Client: A tryptophan sits on a helix at the site I want to bind, on a glutaredoxin domain-containing protein from Pentapetalae. The target is: MERISEMVSDNPVVIFSKSSCWVSHSIKSLLYGLGANLTVYDLDLITGGYEIEQALRPLGHSPTVPAVFIGGDFAGGAKEIVTLHVNGSLISKL

My starting nanobody is: QVQLVESGGGLVQAGGSLRLSCAASGSTSIIIGWGWYRQAPGKQRELVAAITSGGTTIYADSVKGRFTLSRDNAKNTVYLQMNSLKPEDTAVYYCNVLAERFYWGQGTQVTVSS

Modelled complex:
Amino acid sequence: MERISEMVSDNPVVIFSKSSCWVSHSIKSLLYGLGANLTVYDLDLITGGYEIEQALRPLGHSPTVPAVFIGGDFAGGAKEIVTLHVNGSLISKL
Amino acid sequence: QVQLVESGGGLVQAGGSLRLSCAASGSTSIIIGWGWYRQAPGKQRELVAAITSGGTTIYADSVKGRFTLSRDNAKNTVYLQMNSLKPEDTAVYYCNVLAERFYWGQGTQVTVSS
């Protein structure tokens, strides 16, 4: 959790993903299309990525990646982000 | 709500080609990604190819260079062009979309005979 707090507080919008995960790519494409200043951490490519993935599980989203943080706060996983987008709320959080 | 209609499966000789289609209807503006999966008898369902709303494509290593995923936005349809088919490609192929939830097609059988 300490490492995650640093990663998400240092950057406006953070996504934890896996490089081969098409759901993660779909959420990245959505966020880029809305103009987000997005920082990507591919957990399959970074040191300690497995430990970060385990620390994300208690947030209760499914699947565990992607996980999106906005302004240091957990915004949601894939389903939650799409729901915010459909409701018109996502753009206002960015 | 999104409805999916798959088509294009069938029986083909090894080395042959098939083109699968997945047509979406309903609230299609909320779709942010399209995927094709397959499931052979006794195996887990696996990703074959996917395309995002932004145009990024992803292919399983086993199909790279042989399969091409494309999208027709006017028809809300994705196509999976399958060339140089092998018996190992025999499976039920499922269309999947990511929107407010995952939606799955009914599946279409592809059988590649040697």

Consultant: That is target Trp22, numbering sequentially along each chain rather than by an antibody scheme. Binder Tyr37 hydrogen-bonds to it, and binder Leu47, Ala50, Ile58, Leu98 and Phe102 surround it. All structures and outcomes here are computed predictions, not experimental findings.

Client: Binder Thr52 lies against target His25 and Ser26, Thr56 grazes target Ser29, and Glu100 grazes target Lys79 and Val82. Would you expect Thr52Val/Thr56Glu/Glu100Val to destabilise the complex?

Consultant: No, it is likely stabilised, and this candidate becomes the working design. Val52 keeps the same neighbours, Glu56 hydrogen-bonds to target His25, and Val100 brushes target Lys79, Val82, Thr83 and Val86. The new bond and less polar surfaces may both help, but no mutation is isolated.

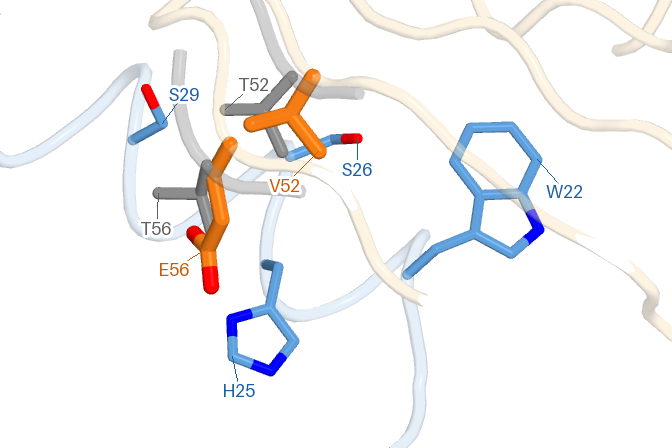
Thr52Val/Thr56Glu near target His25, Ser26 and Ser29, with old side chains gray, new ones orange and target residues blue. In every panel, a dashed line is a polar contact in that particular model; the text goes by what most predictions agree on, which may be fewer bonds.

Client: Ile30 contacts target Val86, Glu56 bonds to target His25, and Phe102 covers target Trp22, Val23, Pro63 and Lys79. Does Ile30Asn/Glu56Ser/Phe102Ala bind more tightly than the working design?

Consultant: No; predicted binding is far weaker, with no reliable placement on the target. Stripping away hydrophobic surface and a hydrogen bond together probably costs too much.

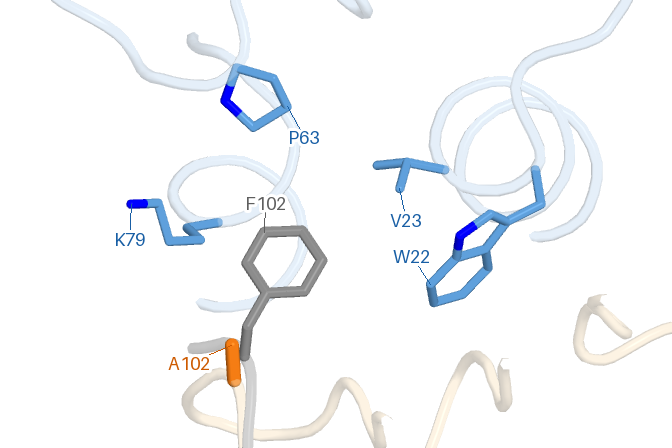
Phe102Ala overlaid on the earlier pose, with target Trp22, Val23, Pro63 and Lys79.

Client: In CDR1, Ile32 rests on target Ser26 and Val82. Is Ile32Val harmful or helpful?

Consultant: Helpful in the prediction, so it is kept. Valine retains both contacts, while binder Leu98 trades target Val82 for Ile27. A smaller hydrophobic residue may fit more comfortably between the helices.

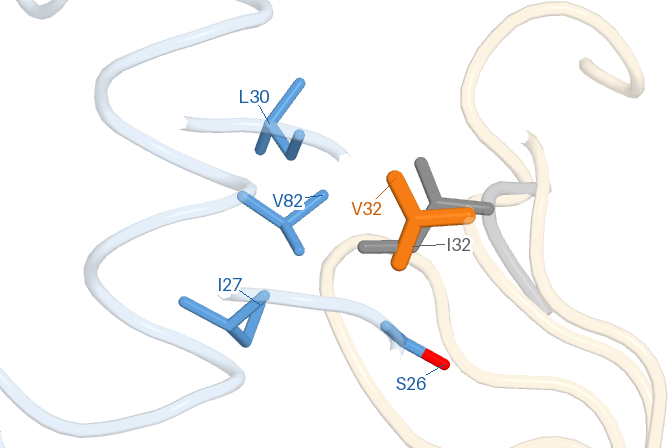
Ile32Val among target Ser26, Ile27, Leu30 and Val82.

Client: In CDR2, Ile58 touches target Trp22 and His25. What would you anticipate from Ile58Glu?

Consultant: A predicted decline. Glutamate still touches Trp22 and hydrogen-bonds to its backbone, but binder Tyr37 loses its packing against that residue. The bond may not repay the cost of partly burying a charge.

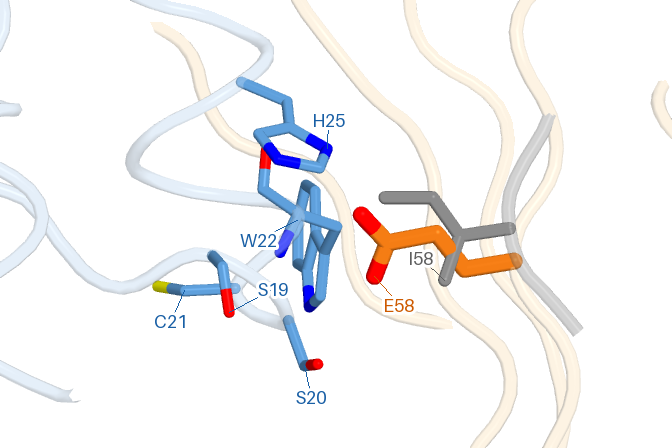
Ile58Glu beside target Trp22 and His25.

Client: Say we engineer Val32Thr, where valine meets target Ser26 and Val82. Gain, loss, or no real change?

Consultant: A large predicted loss, leaving the binding position uncertain. Threonine has nearly valine's shape, so its hydroxyl is probably unwelcome in this largely nonpolar spot.

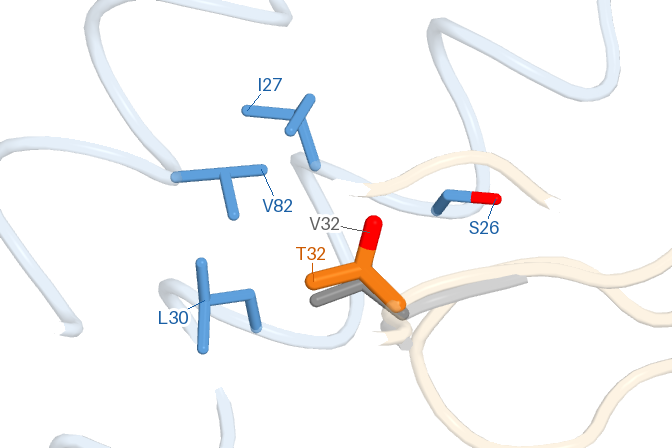
Val32Thr overlaid on the earlier pose, with target Ser26, Ile27, Leu30 and Val82.

Client: Gly33 in CDR1 lightly touches target Trp22 and Ser26. Would ordering Gly33Ser give me a better binder?

Consultant: No, likely a much worse one, without a dependable pose. Even a small side chain may crowd the site or disturb a backbone shape that needs glycine.

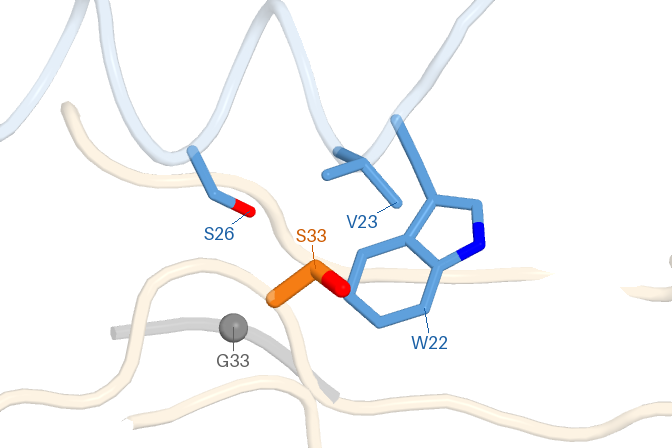
Gly33Ser overlaid on the earlier pose, with target Trp22, Val23 and Ser26.

Client: Gly35 skims target Trp22, Leu98 contacts target Trp22, Ile27 and Ala78, and Arg101 just reaches target Lys79. Would Gly35Leu/Leu98Gly/Arg101Gln destabilise the complex?

Consultant: Yes, likely severely, and no clear arrangement emerges. Removing the central leucine could leave a cavity, and bulk at 35 could crowd the tryptophan, though these effects cannot be separated.

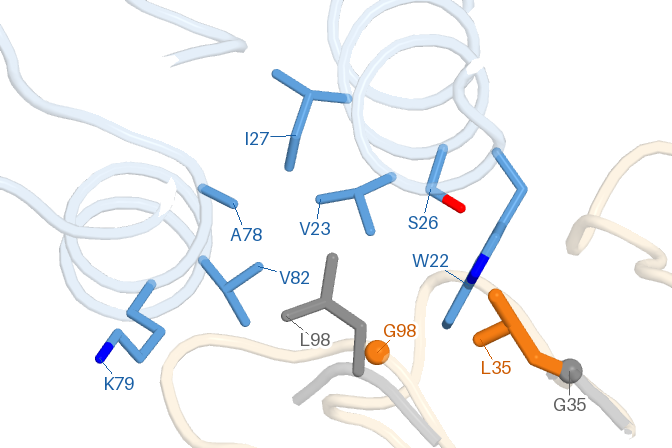
Gly35Leu/Leu98Gly overlaid on the earlier pose, with target Trp22, Ile27 and Ala78.

Client: With Gly35 only skimming target Trp22, does Gly35Asp alone bind more tightly?

Consultant: No; computed binding is far weaker, and the contacts are uncertain. Glycine probably leaves room for the tryptophan ring, where aspartate would add both bulk and charge.

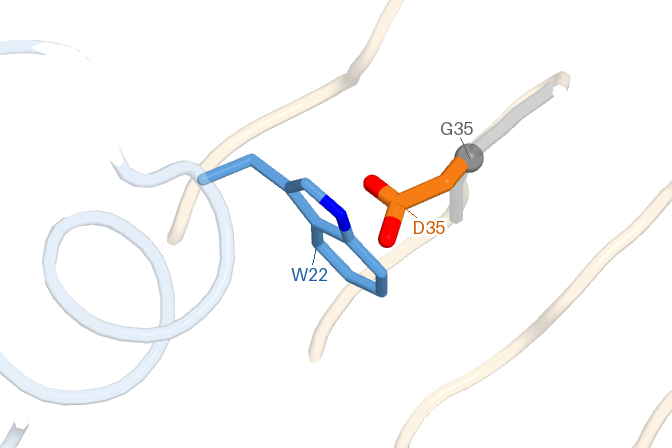
Gly35Asp overlaid on the earlier pose, with target Trp22.

Client: Phe102 in CDR3 spans target Trp22, Val23, Pro63 and Lys79. Is Phe102Pro harmful or helpful?

Consultant: Very harmful, by prediction, with no trustworthy pose. Proline lacks the broad aromatic face and may also distort the loop.

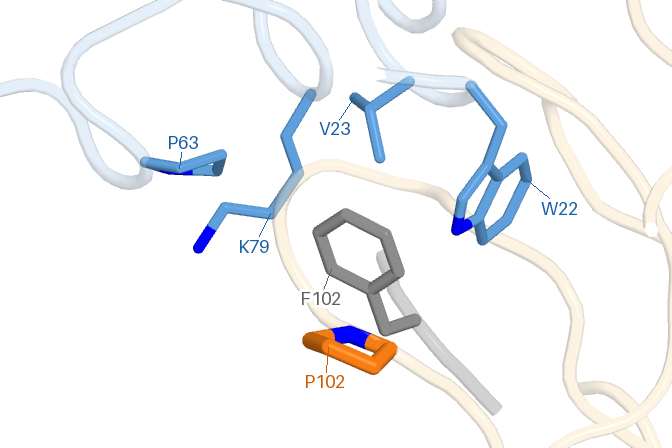
Phe102Pro overlaid on the earlier pose, with target Trp22, Val23, Pro63 and Lys79.

Client: Back at Gly33, on the fringe of target Trp22 and Ser26, what would you anticipate from Gly33Phe?

Consultant: A steep predicted decline, with no settled placement. Since serine also fares badly, this position seems to need glycine's small size or flexibility.

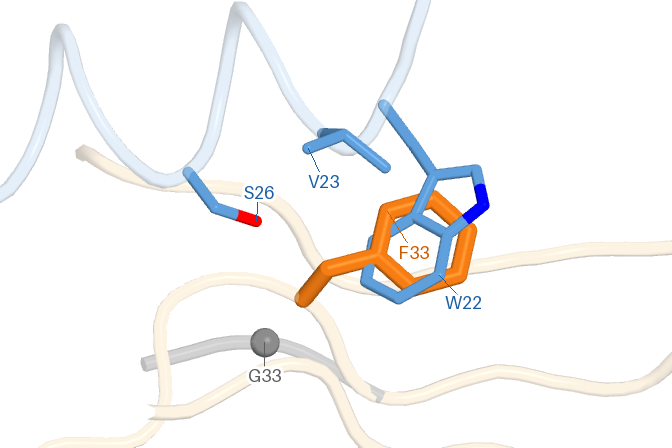
Gly33Phe overlaid on the earlier pose, with target Trp22, Val23 and Ser26.

Client: Gly35 grazes target Trp22, Ser53 grazes target Ser29, and Ile58 leans on target Trp22 and His25. Say we engineer Gly35Trp/Ser53Leu/Ile58Leu. Gain, loss, or no real change?

Consultant: A large computed loss, without a credible complex. I suspect the tryptophan at 35 takes space the target's own tryptophan needs, but this candidate alone cannot establish that.

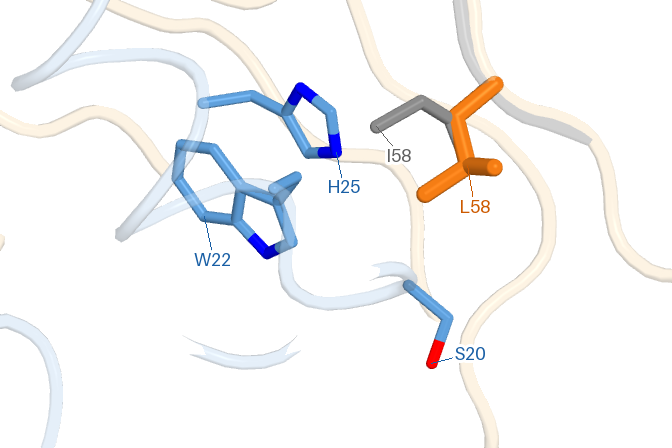
Ile58Leu overlaid on the earlier pose, with target Ser20, Trp22 and His25.

Client: Would ordering Phe102Arg, replacing the ring against target Trp22, Val23, Pro63 and Lys79, give me a better binder?

Consultant: No, a far worse one is predicted, with its position unresolved. Arginine's positive charge probably suits neither the hydrophobic patch nor the nearby lysine.

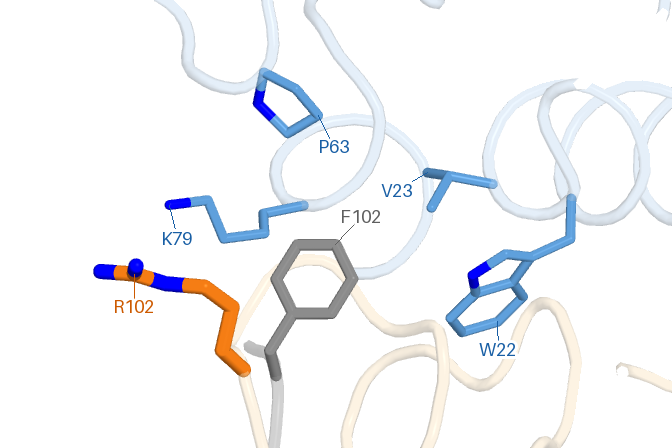
Phe102Arg overlaid on the earlier pose, with target Trp22, Val23, Pro63 and Lys79.

Client: Next door, Arg101 hardly contacts target Lys79. Would you expect Arg101Asp to destabilise the complex?

Consultant: No, it is likely stabilised, and the mutation joins the working design. Aspartate lies against Lys79 and forms a salt bridge, plausibly turning repulsion into attraction. Binder Leu98 regains target Val82, while binder Phe102 loses target Trp22.

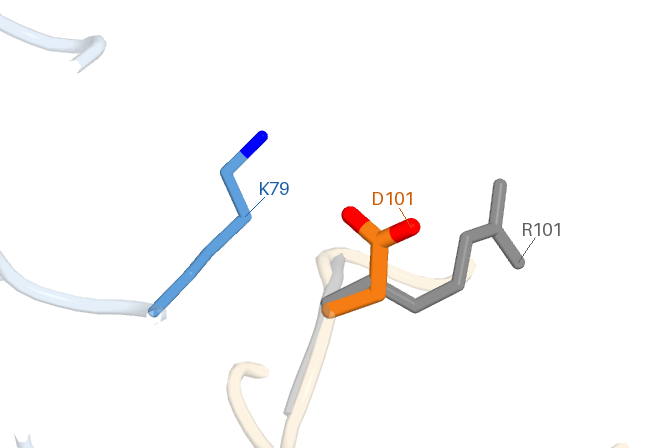
Arg101Asp beside target Lys79.

Client: Ile58 still sits against target Trp22 and His25. Does Ile58Leu alone bind more tightly?

Consultant: No, predicted binding is essentially unchanged, so the working design stands. Leucine keeps both neighbours and adds target Ser20. The two hydrophobic residues appear interchangeable here.

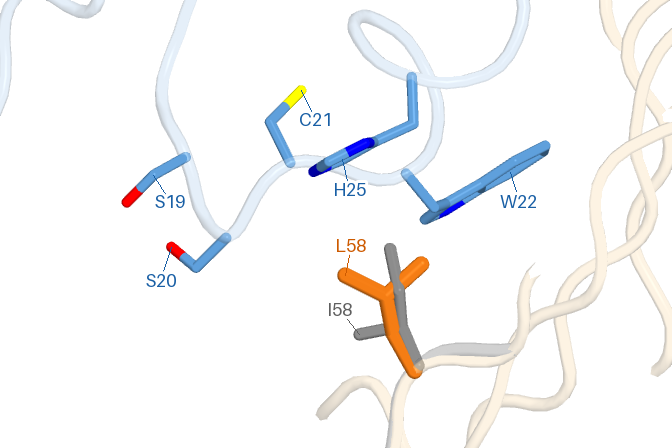
Ile58Leu beside target Ser20, Trp22 and His25.

Client: In CDR2, Ser53 and Gly54 both brush target Ser29, while Ile58 meets target Trp22 and His25. Is Ser53Leu/Gly54Ser/Ile58Leu harmful or helpful?

Consultant: Helpful, as modelled, and all three carry forward. Leu53 reaches target Leu30, Ser54 makes a backbone hydrogen bond with target Ser29, and Leu58 keeps only His25. Binder Val52 gains target Ser29, and binder Asn96 and Phe102 gain target Trp22, though binder Glu56 stops packing against His25.

Because Ile58Leu alone looks neutral, the gain probably involves 53, 54 or both. Seeing both leucines accepted also strengthens the case against Gly35Trp.

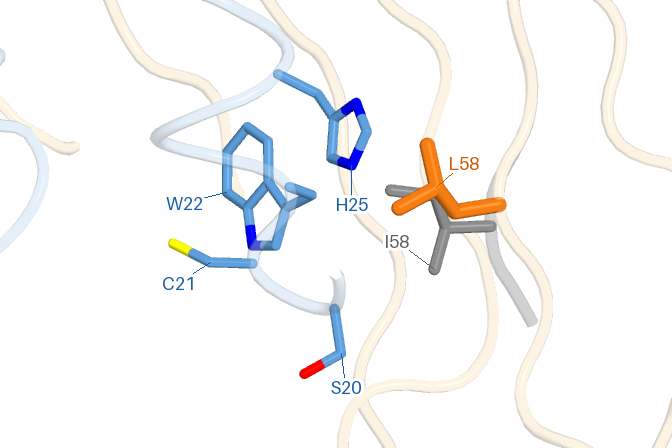
Ile58Leu near target Ser20, Cys21, Trp22 and His25.

Client: Gly35 borders target Trp22, Val52 contacts target His25, Ser26 and Ser29, and Asp101 pairs with target Lys79. What would you anticipate from Gly35Asp/Val52Ile/Asp101Asn?

Consultant: A sharp predicted decline, with no reliable geometry. Gly35Asp may suffice, given its earlier result alone, and neutral asparagine cannot keep the salt bridge. The effect of Val52Ile remains unknown.

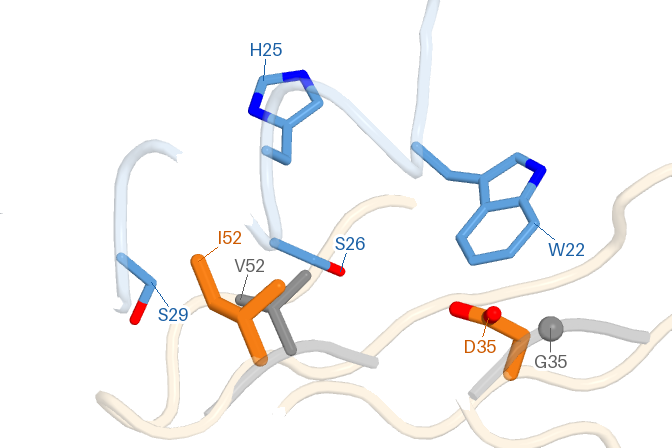
Gly35Asp/Val52Ile overlaid on the earlier pose, with target Trp22, His25, Ser26 and Ser29.

Client: Which design comes out best overall?

Consultant: The one carrying Ile32Val/Thr52Val/Ser53Leu/Gly54Ser/Thr56Glu/Ile58Leu/Glu100Val/Arg101Asp. It is predicted to bind far better than the start, with a confidently modelled interface. Its sequence is: QVQLVESGGGLVQAGGSLRLSCAASGSTSIIVGWGWYRQAPGKQRELVAAIVLSGETLYADSVKGRFTLSRDNAKNTVYLQMNSLKPEDTAVYYCNVLAVDFYWGQGTQVTVSS

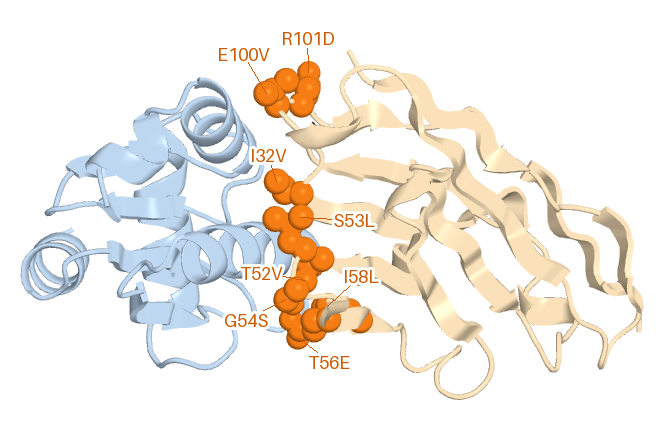
The whole final complex, with the target pale blue, the binder pale orange and side chains that differ from the start as orange spheres.

Client: What does this target want from a binder?

Consultant: The predictions favor a roomy, mostly nonpolar pocket for target Trp22, lined by binder Tyr37, Leu47, Ala50, Asn96, Leu98 and Phe102, with the tyrosine supplying a hydrogen bond. They favor aliphatic side chains at binder 30, 32, 52, 53, 58 and 100 against the target's helices, with valine preferred at 32. Two polar links complete the fit: a backbone hydrogen bond between binder 54 and target Ser29, and an acidic residue at binder 101 facing target Lys79.

On the binder, they argue against replacing Gly33 or Gly35, putting a hydroxyl at 32 or a negative charge at 58, and giving up the aromatic ring at 102.